Scientist: The target is a DUF2513 domain-containing protein from Vibrio: MKRDMALIRRLLLSIEKHPDRISGFNFENYKPEDINYHVALLIDAGLLEGDYVRSHSSSSMAPARFVITSMTWAGHEFLDNLRQEDVWNVIKTKFKDDSVATVIAVAKDLAANFAKKKLKGLMDENEP

The starting nanobody, numbered sequentially along its chain, is: QVQLVESGGGLVQAGDSLTLSCAASGRTSRIQAYGWFRQHPGKEREFVASIYDFDGITYYADSVKGRFTISRDDVKNMVYLQMNSLKPEDTAVYYCAALRGPGSSLKAENYNYWGQGTQVTVSS

Folding the sequences together gives this model.
Amino acid sequence: MKRDMALIRRLLLSIEKHPDRISGFNFENYKPEDINYHVALLIDAGLLEGDYVRSHSSSSMAPARFVITSMTWAGHEFLDNLRQEDVWNVIKTKFKDDSVATVIAVAKDLAANFAKKKLKGLMDENEP
Amino acid sequence: QVQLVESGGGLVQAGDSLTLSCAASGRTSRIQAYGWFRQHPGKEREFVASIYDFDGITYYADSVKGRFTISRDDVKNMVYLQMNSLKPEDTAVYYCAALRGPGSSLKAENYNYWGQGTQVTVSS
Repeated sequence: MKRDMALIRRLLLSIEKHPDRISGFNFENYKPEDINYHVALLIDAGLLEGDYVRSHSSSSMAPARFVITSMTWAGHEFLDNLRQEDVWNVIKTKFKDDSVATVIAVAKDLAANFAKKKLKGLMDENEP
Repeated sequence: QVQLVESGGGLVQAGDSLTLSCAASGRTSRIQAYGWFRQHPGKEREFVASIYDFDGITYYADSVKGRFTISRDDVKNMVYLQMNSLKPEDTAVYYCAALRGPGSSLKAENYNYWGQGTQVTVSS
């Protein structure tokens, strides 16, 4: 299954707003198999606290079941960068096929760079 | 913990436009999505439109797609339903609802908070 950064961002946004235990998502544009695959990916990447179970009899690489108990500190840091529209626009267009680890690092660097440009712009406006 | 109050319903003629408003108050920070549902006499509530609060993605029932628009004002904590090109079959009680959990925004059974409803009547 291919990584979908839009689904990853959407999962993290939804989890942030639902601090209770989560054992299922039902997003209208996504198959349950794709959702479960991405939840497992986020747990394995250390962005979510939780667990999952693969079906032994299934040919699918996606887990049959999961539970999410919380978002980790690393998950929160990643989401804070990824929610910024300027960061997200670059990630979704130029880094959509990169590993999660690469996207985490790139999102942090992009967020810092855009913050630096914004600060420079504010300082220039104060020099009329 | 979340209160929803609809307004803007009334009697209009076919072809007219009408805007419904829904004021949300209370503990709204955990709301995943807002939705509009409608109930025809003697029938179950049916999905009209929804908007996810965290990313603004919207969904519409096929019967209203292209005519109705759901929107949100985060500052005023308002949800709107713009209804254009109204038809007699749009006559119903319209309900605003709020979804707290990660379930589908298309299913009434997933919604945790409901307004009291506002009547929309479309005459020919």

All structures and binding outcomes here are computational estimates, and none has been measured.

What happens with nanobody edits R30G in CDR1 and G101D in CDR3?

Colleague: Predicted affinity is about the same, so the starting design remains the running best. G30 gives up the arginine's contact with target P19 and only grazes target K17, while D101 gains a hydrogen bond to target H18. The loss and gain may offset each other.

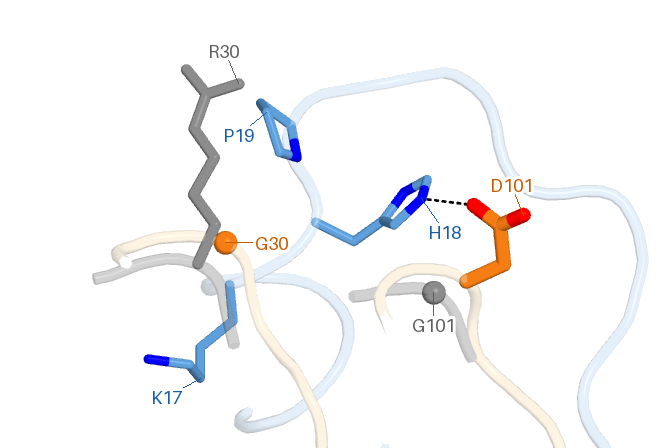
R30G and G101D near target K17, H18 and P19, with old side chains gray, new ones orange and target residues blue. Here and below, any dashes link polar atoms that lie close in one sampled model; the discussion ignores those that don't recur across predictions.

Scientist: What about Y52S in CDR2 with R100K in CDR3?

Colleague: The calculation strongly disfavors this candidate. In the running best, Y52 lies against target R10 and hydrogen-bonds to target E28, while R100 forms a salt bridge with target D20. Serine has far less reach than tyrosine, which may matter, but the candidate has no reliable placement from which to read new contacts.

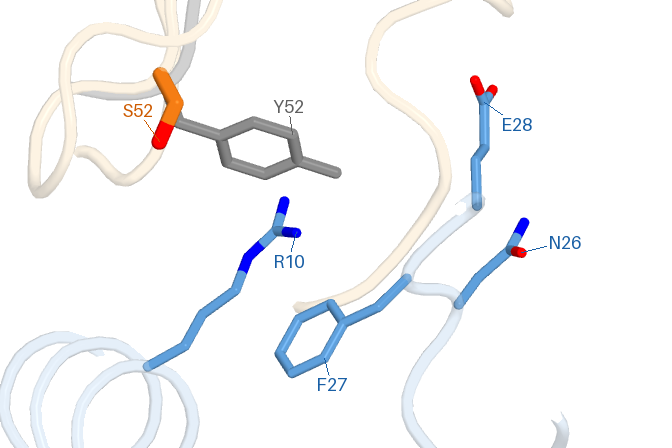
Y52S near target R10, N26, F27 and E28.

Scientist: And G101R with L106T, both in CDR3?

Colleague: The modelled interaction gets stronger, making this the running best. R101 rests against target H18, which glycine hardly reached. T106 keeps leucine's contact with target E28 and adds a backbone hydrogen bond to it. Nearby, nanobody P102 gains contact with target I22, and the backbone bond to target N26 passes from P102 to S104. Either edit could be behind this apparent resettling of the loop.

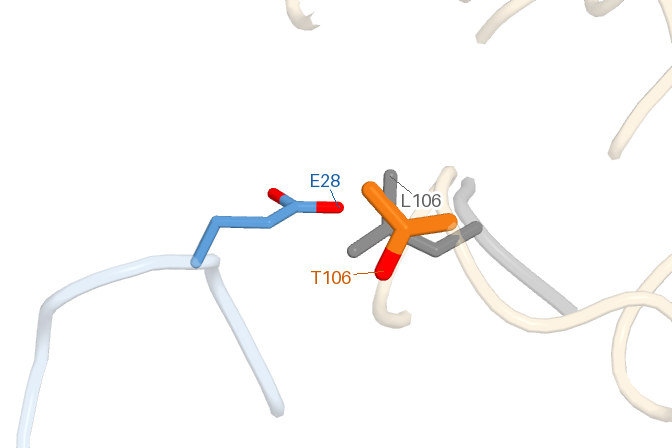
L106T beside target E28.

Scientist: From there, what do R30S in CDR1 and G103N in CDR3 do?

Colleague: Predicted affinity increases, and both edits carry forward. S30 touches target P19 as arginine did. N103 only brushes target N26 and F27, where glycine brushed N26. Such small differences leave the gain unexplained.

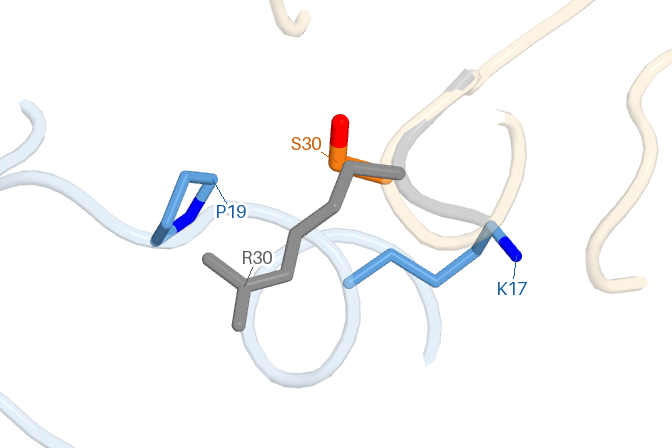
R30S near target K17 and P19.

Scientist: How do the CDR2 edits D53N and Y59F fare?

Colleague: The modelled interaction gets much weaker, so neither is kept. D53 forms a salt bridge with target K17, and Y59 rests against target E28. The edits remove the aspartate's charge and the tyrosine's hydroxyl. Losing the charge pair is a plausible cause, but the candidate's position on the target is too uncertain to confirm it.

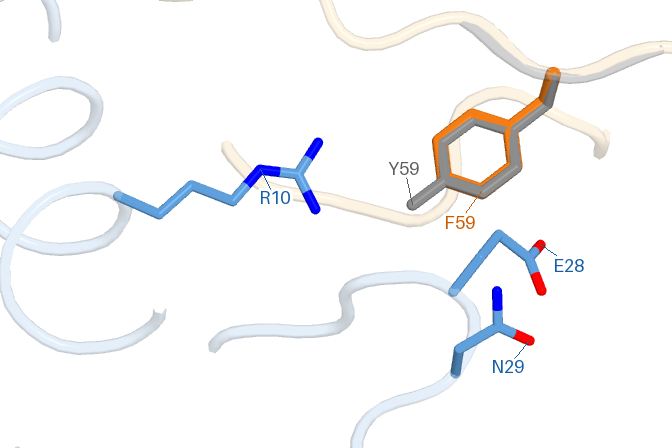
Y59F laid onto the earlier design's pose, near target R10, E28 and N29.

Scientist: Suppose Y59K comes with S104N in CDR3.

Colleague: Predicted affinity decreases, and the running best stands. K59 touches target E28 as tyrosine did, without forming a salt bridge despite the opposite charges. N104 keeps the backbone bond to target N26 but trades serine's hydrogen bond to E28 for simple contact. Nanobody P102 also shifts from target I22 toward N26 and F27. The cost could come from either edit.

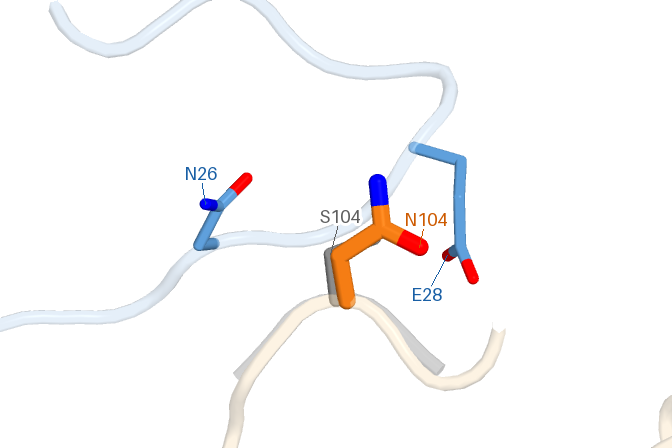
S104N near target N26 and E28.

Scientist: What about S29R in CDR1 with S104G?

Colleague: The calculation shows no real preference, so the running best is unchanged. R29 bonds to target K17 through its backbone, just as serine did. G104 keeps the backbone bond to target N26 and loses the hydrogen bond to target E28, while nanobody P102 moves from target H18 and I22 toward N26 and F27. The serine hydroxyl at 104 therefore seems dispensable, at least in this pairing.

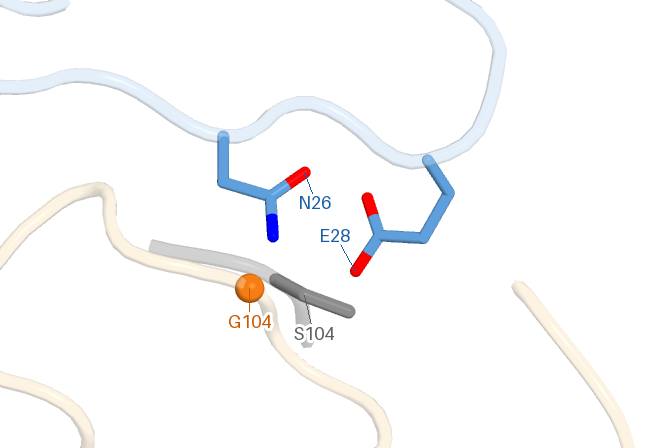
S104G near target N26 and E28.

Scientist: And I31R in CDR1 with N103Y in CDR3?

Colleague: Predicted affinity decreases sharply, and both are dropped. I31 only skims target K17, and N103 skims target N26 and F27. Arginine could bring positive charge close to K17, and tyrosine could crowd the loop, but without a dependable model of this complex those remain guesses.

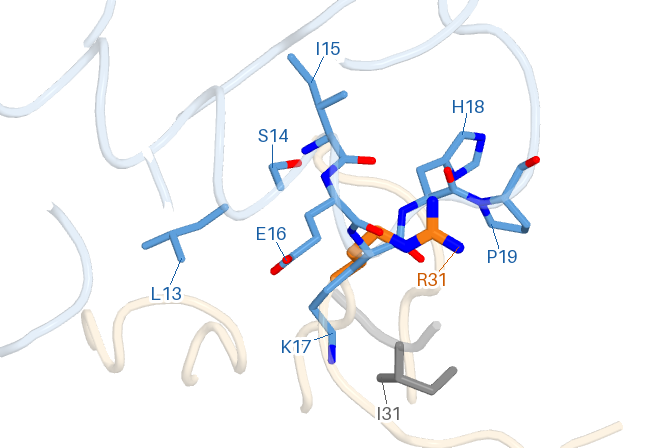
I31R laid onto the earlier design's pose, beside target L13 through P19.

Scientist: What comes of S29W with P102Q in CDR3?

Colleague: This pair is disfavored by the calculation and is set aside. W29 retains the backbone bond to target K17, though neighboring S30 loses contact with target P19. P102 nestles against target H18, I22 and F25. Glutamine keeps only F25 of these, and hydrogen-bonds to target S14 and the N26 backbone. The new polar bonds may be a poor exchange for proline's nonpolar fit, though tryptophan could also contribute.

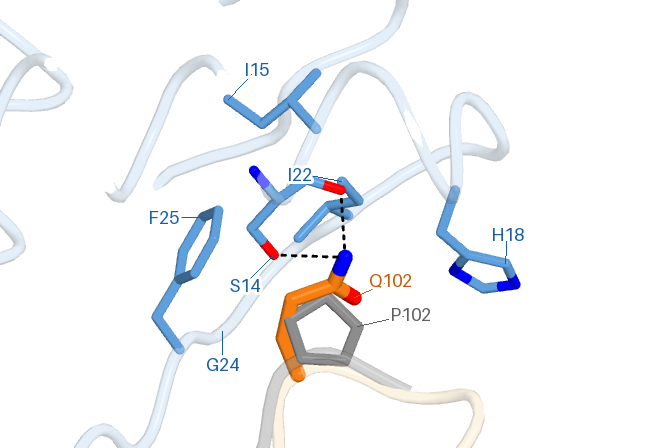
P102Q near target S14, I15, H18, I22, G24 and F25.

Scientist: How about R100G and R101Y, side by side in CDR3?

Colleague: The calculation favors this candidate, which becomes the running best. Going in, R100 has only marginal contact with target H18, P19 and D20, and R101 with H18. Now G100 makes a backbone hydrogen bond to H18. Y101 lies against H18 and target I22 and hydrogen-bonds to the backbone of target S23 and G24. Tyrosine's broad ring and polar tip appear to suit this loop, and glycine may help position it.

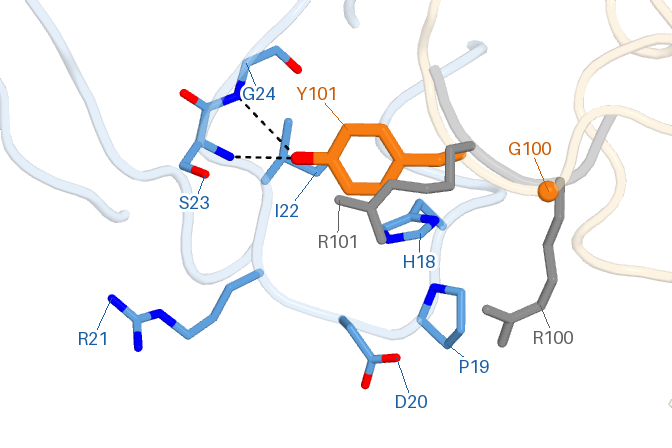
R100G and R101Y beside target H18 through G24.

Scientist: On that design, what does Y52S do alongside S104T?

Colleague: The modelled interaction gets far weaker, so the pair is discarded. Y52 sits against target F27 and E28 and hydrogen-bonds to E28, whereas S52 only grazes target R10. T104 keeps the backbone bond to target N26 but now bonds to the backbone of E28, and nanobody Y101 loses target I22. Both candidates containing Y52S fall steeply, which points to the tyrosine, although that edit never appears alone.

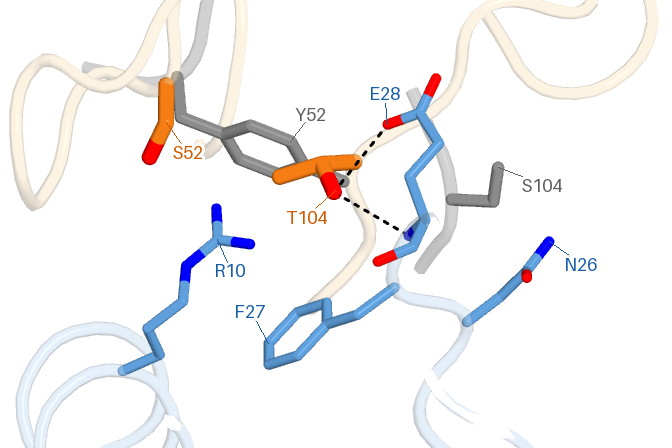
Y52S and S104T near target R10, N26, F27 and E28.

Scientist: And I57T in CDR2 with P102V?

Colleague: Predicted affinity decreases, leaving the running best in place. T57 still touches target R10, and V102 meets target H18, I22 and F25 as proline did. However, nanobody Y101 loses its contact with I22. Proline's rigid ring may hold its neighbor in position, or the smaller, more polar threonine may cover R10 less well than isoleucine.

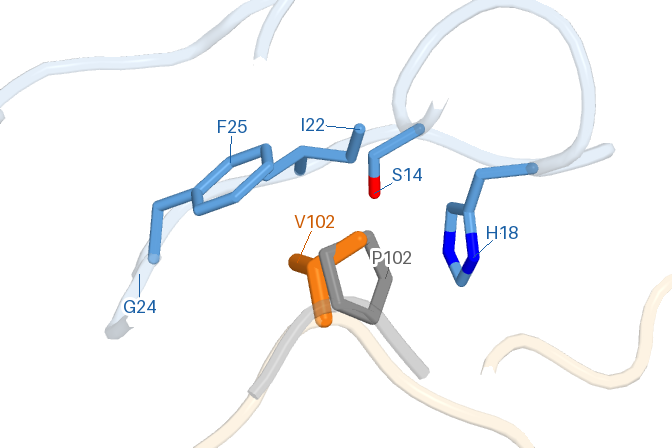
P102V near target S14, H18, I22, G24 and F25.

Scientist: What happens with P102G and T106D in CDR3?

Colleague: They are heavily disfavored by the calculation and are not kept. Glycine removes the ring that fits against target H18, I22 and F25. Aspartate puts a negative charge where T106 touches and backbone-bonds to the acidic target E28. A looser loop and charge repulsion are both plausible, but no trustworthy binding arrangement emerges to show either.

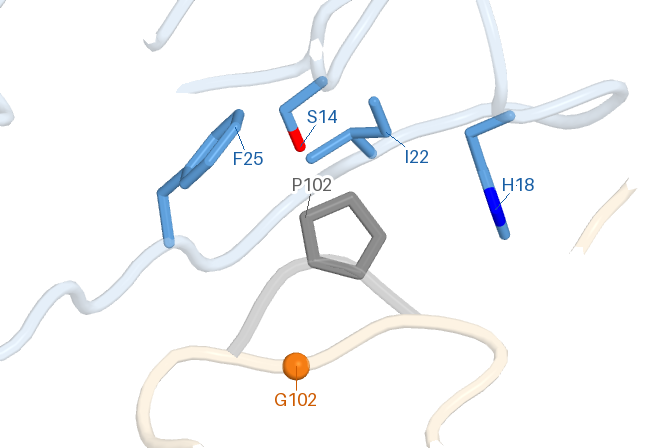
P102G laid onto the earlier design's pose, near target S14, H18, I22 and F25.

Scientist: What about G100R with S105A, also in CDR3?

Colleague: The modelled interaction gets weaker, so the running best holds. R100 keeps the backbone bond to target H18 and adds a salt bridge with target D20. S105 bonds to target E28 through both backbone and side chain, but alanine has no stable target contact. Nanobody Y101 also loses target I22 and S23. Together these losses seem to outweigh the salt bridge.

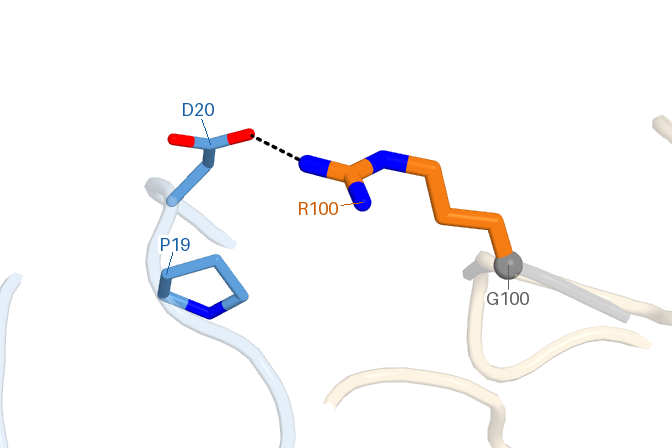
G100R near target P19 and D20.

Scientist: And S29R with S105G?

Colleague: Predicted affinity decreases, and neither edit carries forward. R29 preserves the backbone bond to target K17. G105 keeps its backbone bond to target E28 but has no hydroxyl to bond with. Since S29R appears earlier in a candidate with little net change, the missing hydroxyl is the likelier cause.

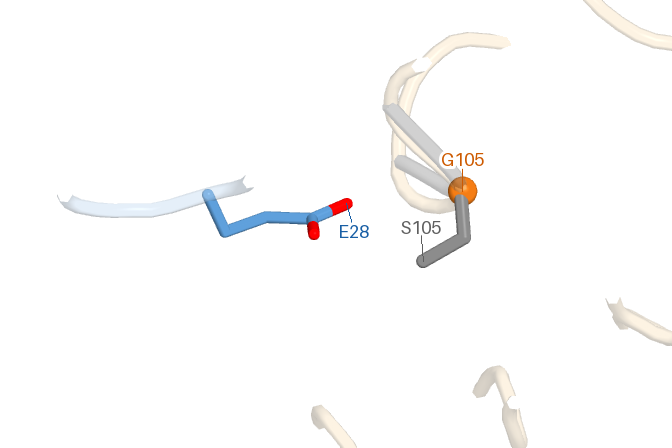
S105G beside target E28.

Scientist: Which design is best overall?

Colleague: The one carrying R30S, R100G, G101Y, G103N and L106T relative to the start. Its predicted affinity is far higher, and its interface is modelled with confidence. Its sequence is: QVQLVESGGGLVQAGDSLTLSCAASGRTSSIQAYGWFRQHPGKEREFVASIYDFDGITYYADSVKGRFTISRDDVKNMVYLQMNSLKPEDTAVYYCAALGYPNSSTKAENYNYWGQGTQVTVSS

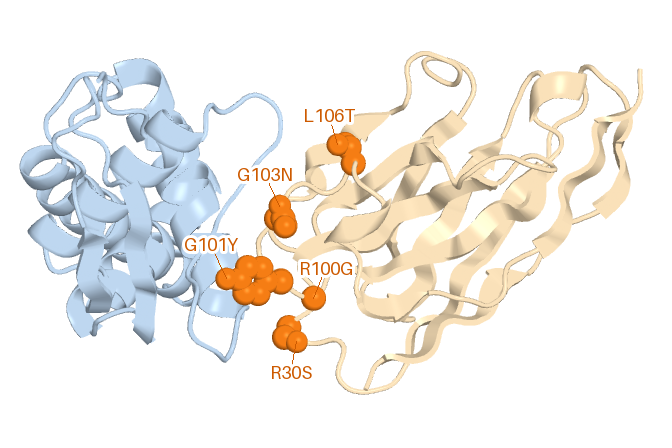
The final complex, with the target pale blue, the nanobody pale orange and side chains that differ from the start as orange spheres.

Scientist: So what does this target want from a binder?

Colleague: The edits all come in pairs, so single-residue lessons are inferences. Along the target's helix, the predictions favor designs that keep the nanobody's acidic D53 and D55 opposite target K17 and R10. They also keep aromatic F54 against target L13, S14, K17 and F27, nonpolar I57 against R10, and polar Q32 bonded to S14.

At the target loop from H18 to F25, they favor a small G100, an aromatic Y101 that can hydrogen-bond, and a rigid, nonpolar P102. Around target E28, they favor the tyrosines Y52 and Y59, the hydroxyl of S105 and the uncharged T106. Nanobody positions 29 and 104 seem to work mainly through their backbones, though not every replacement is necessarily harmless.

The predictions argue against shrinking Y52, replacing P102 or removing the S105 hydroxyl. More tentatively, they disfavor neutralizing D53, adding bulk at 31 or 103, and placing an acid at 106 beside target E28.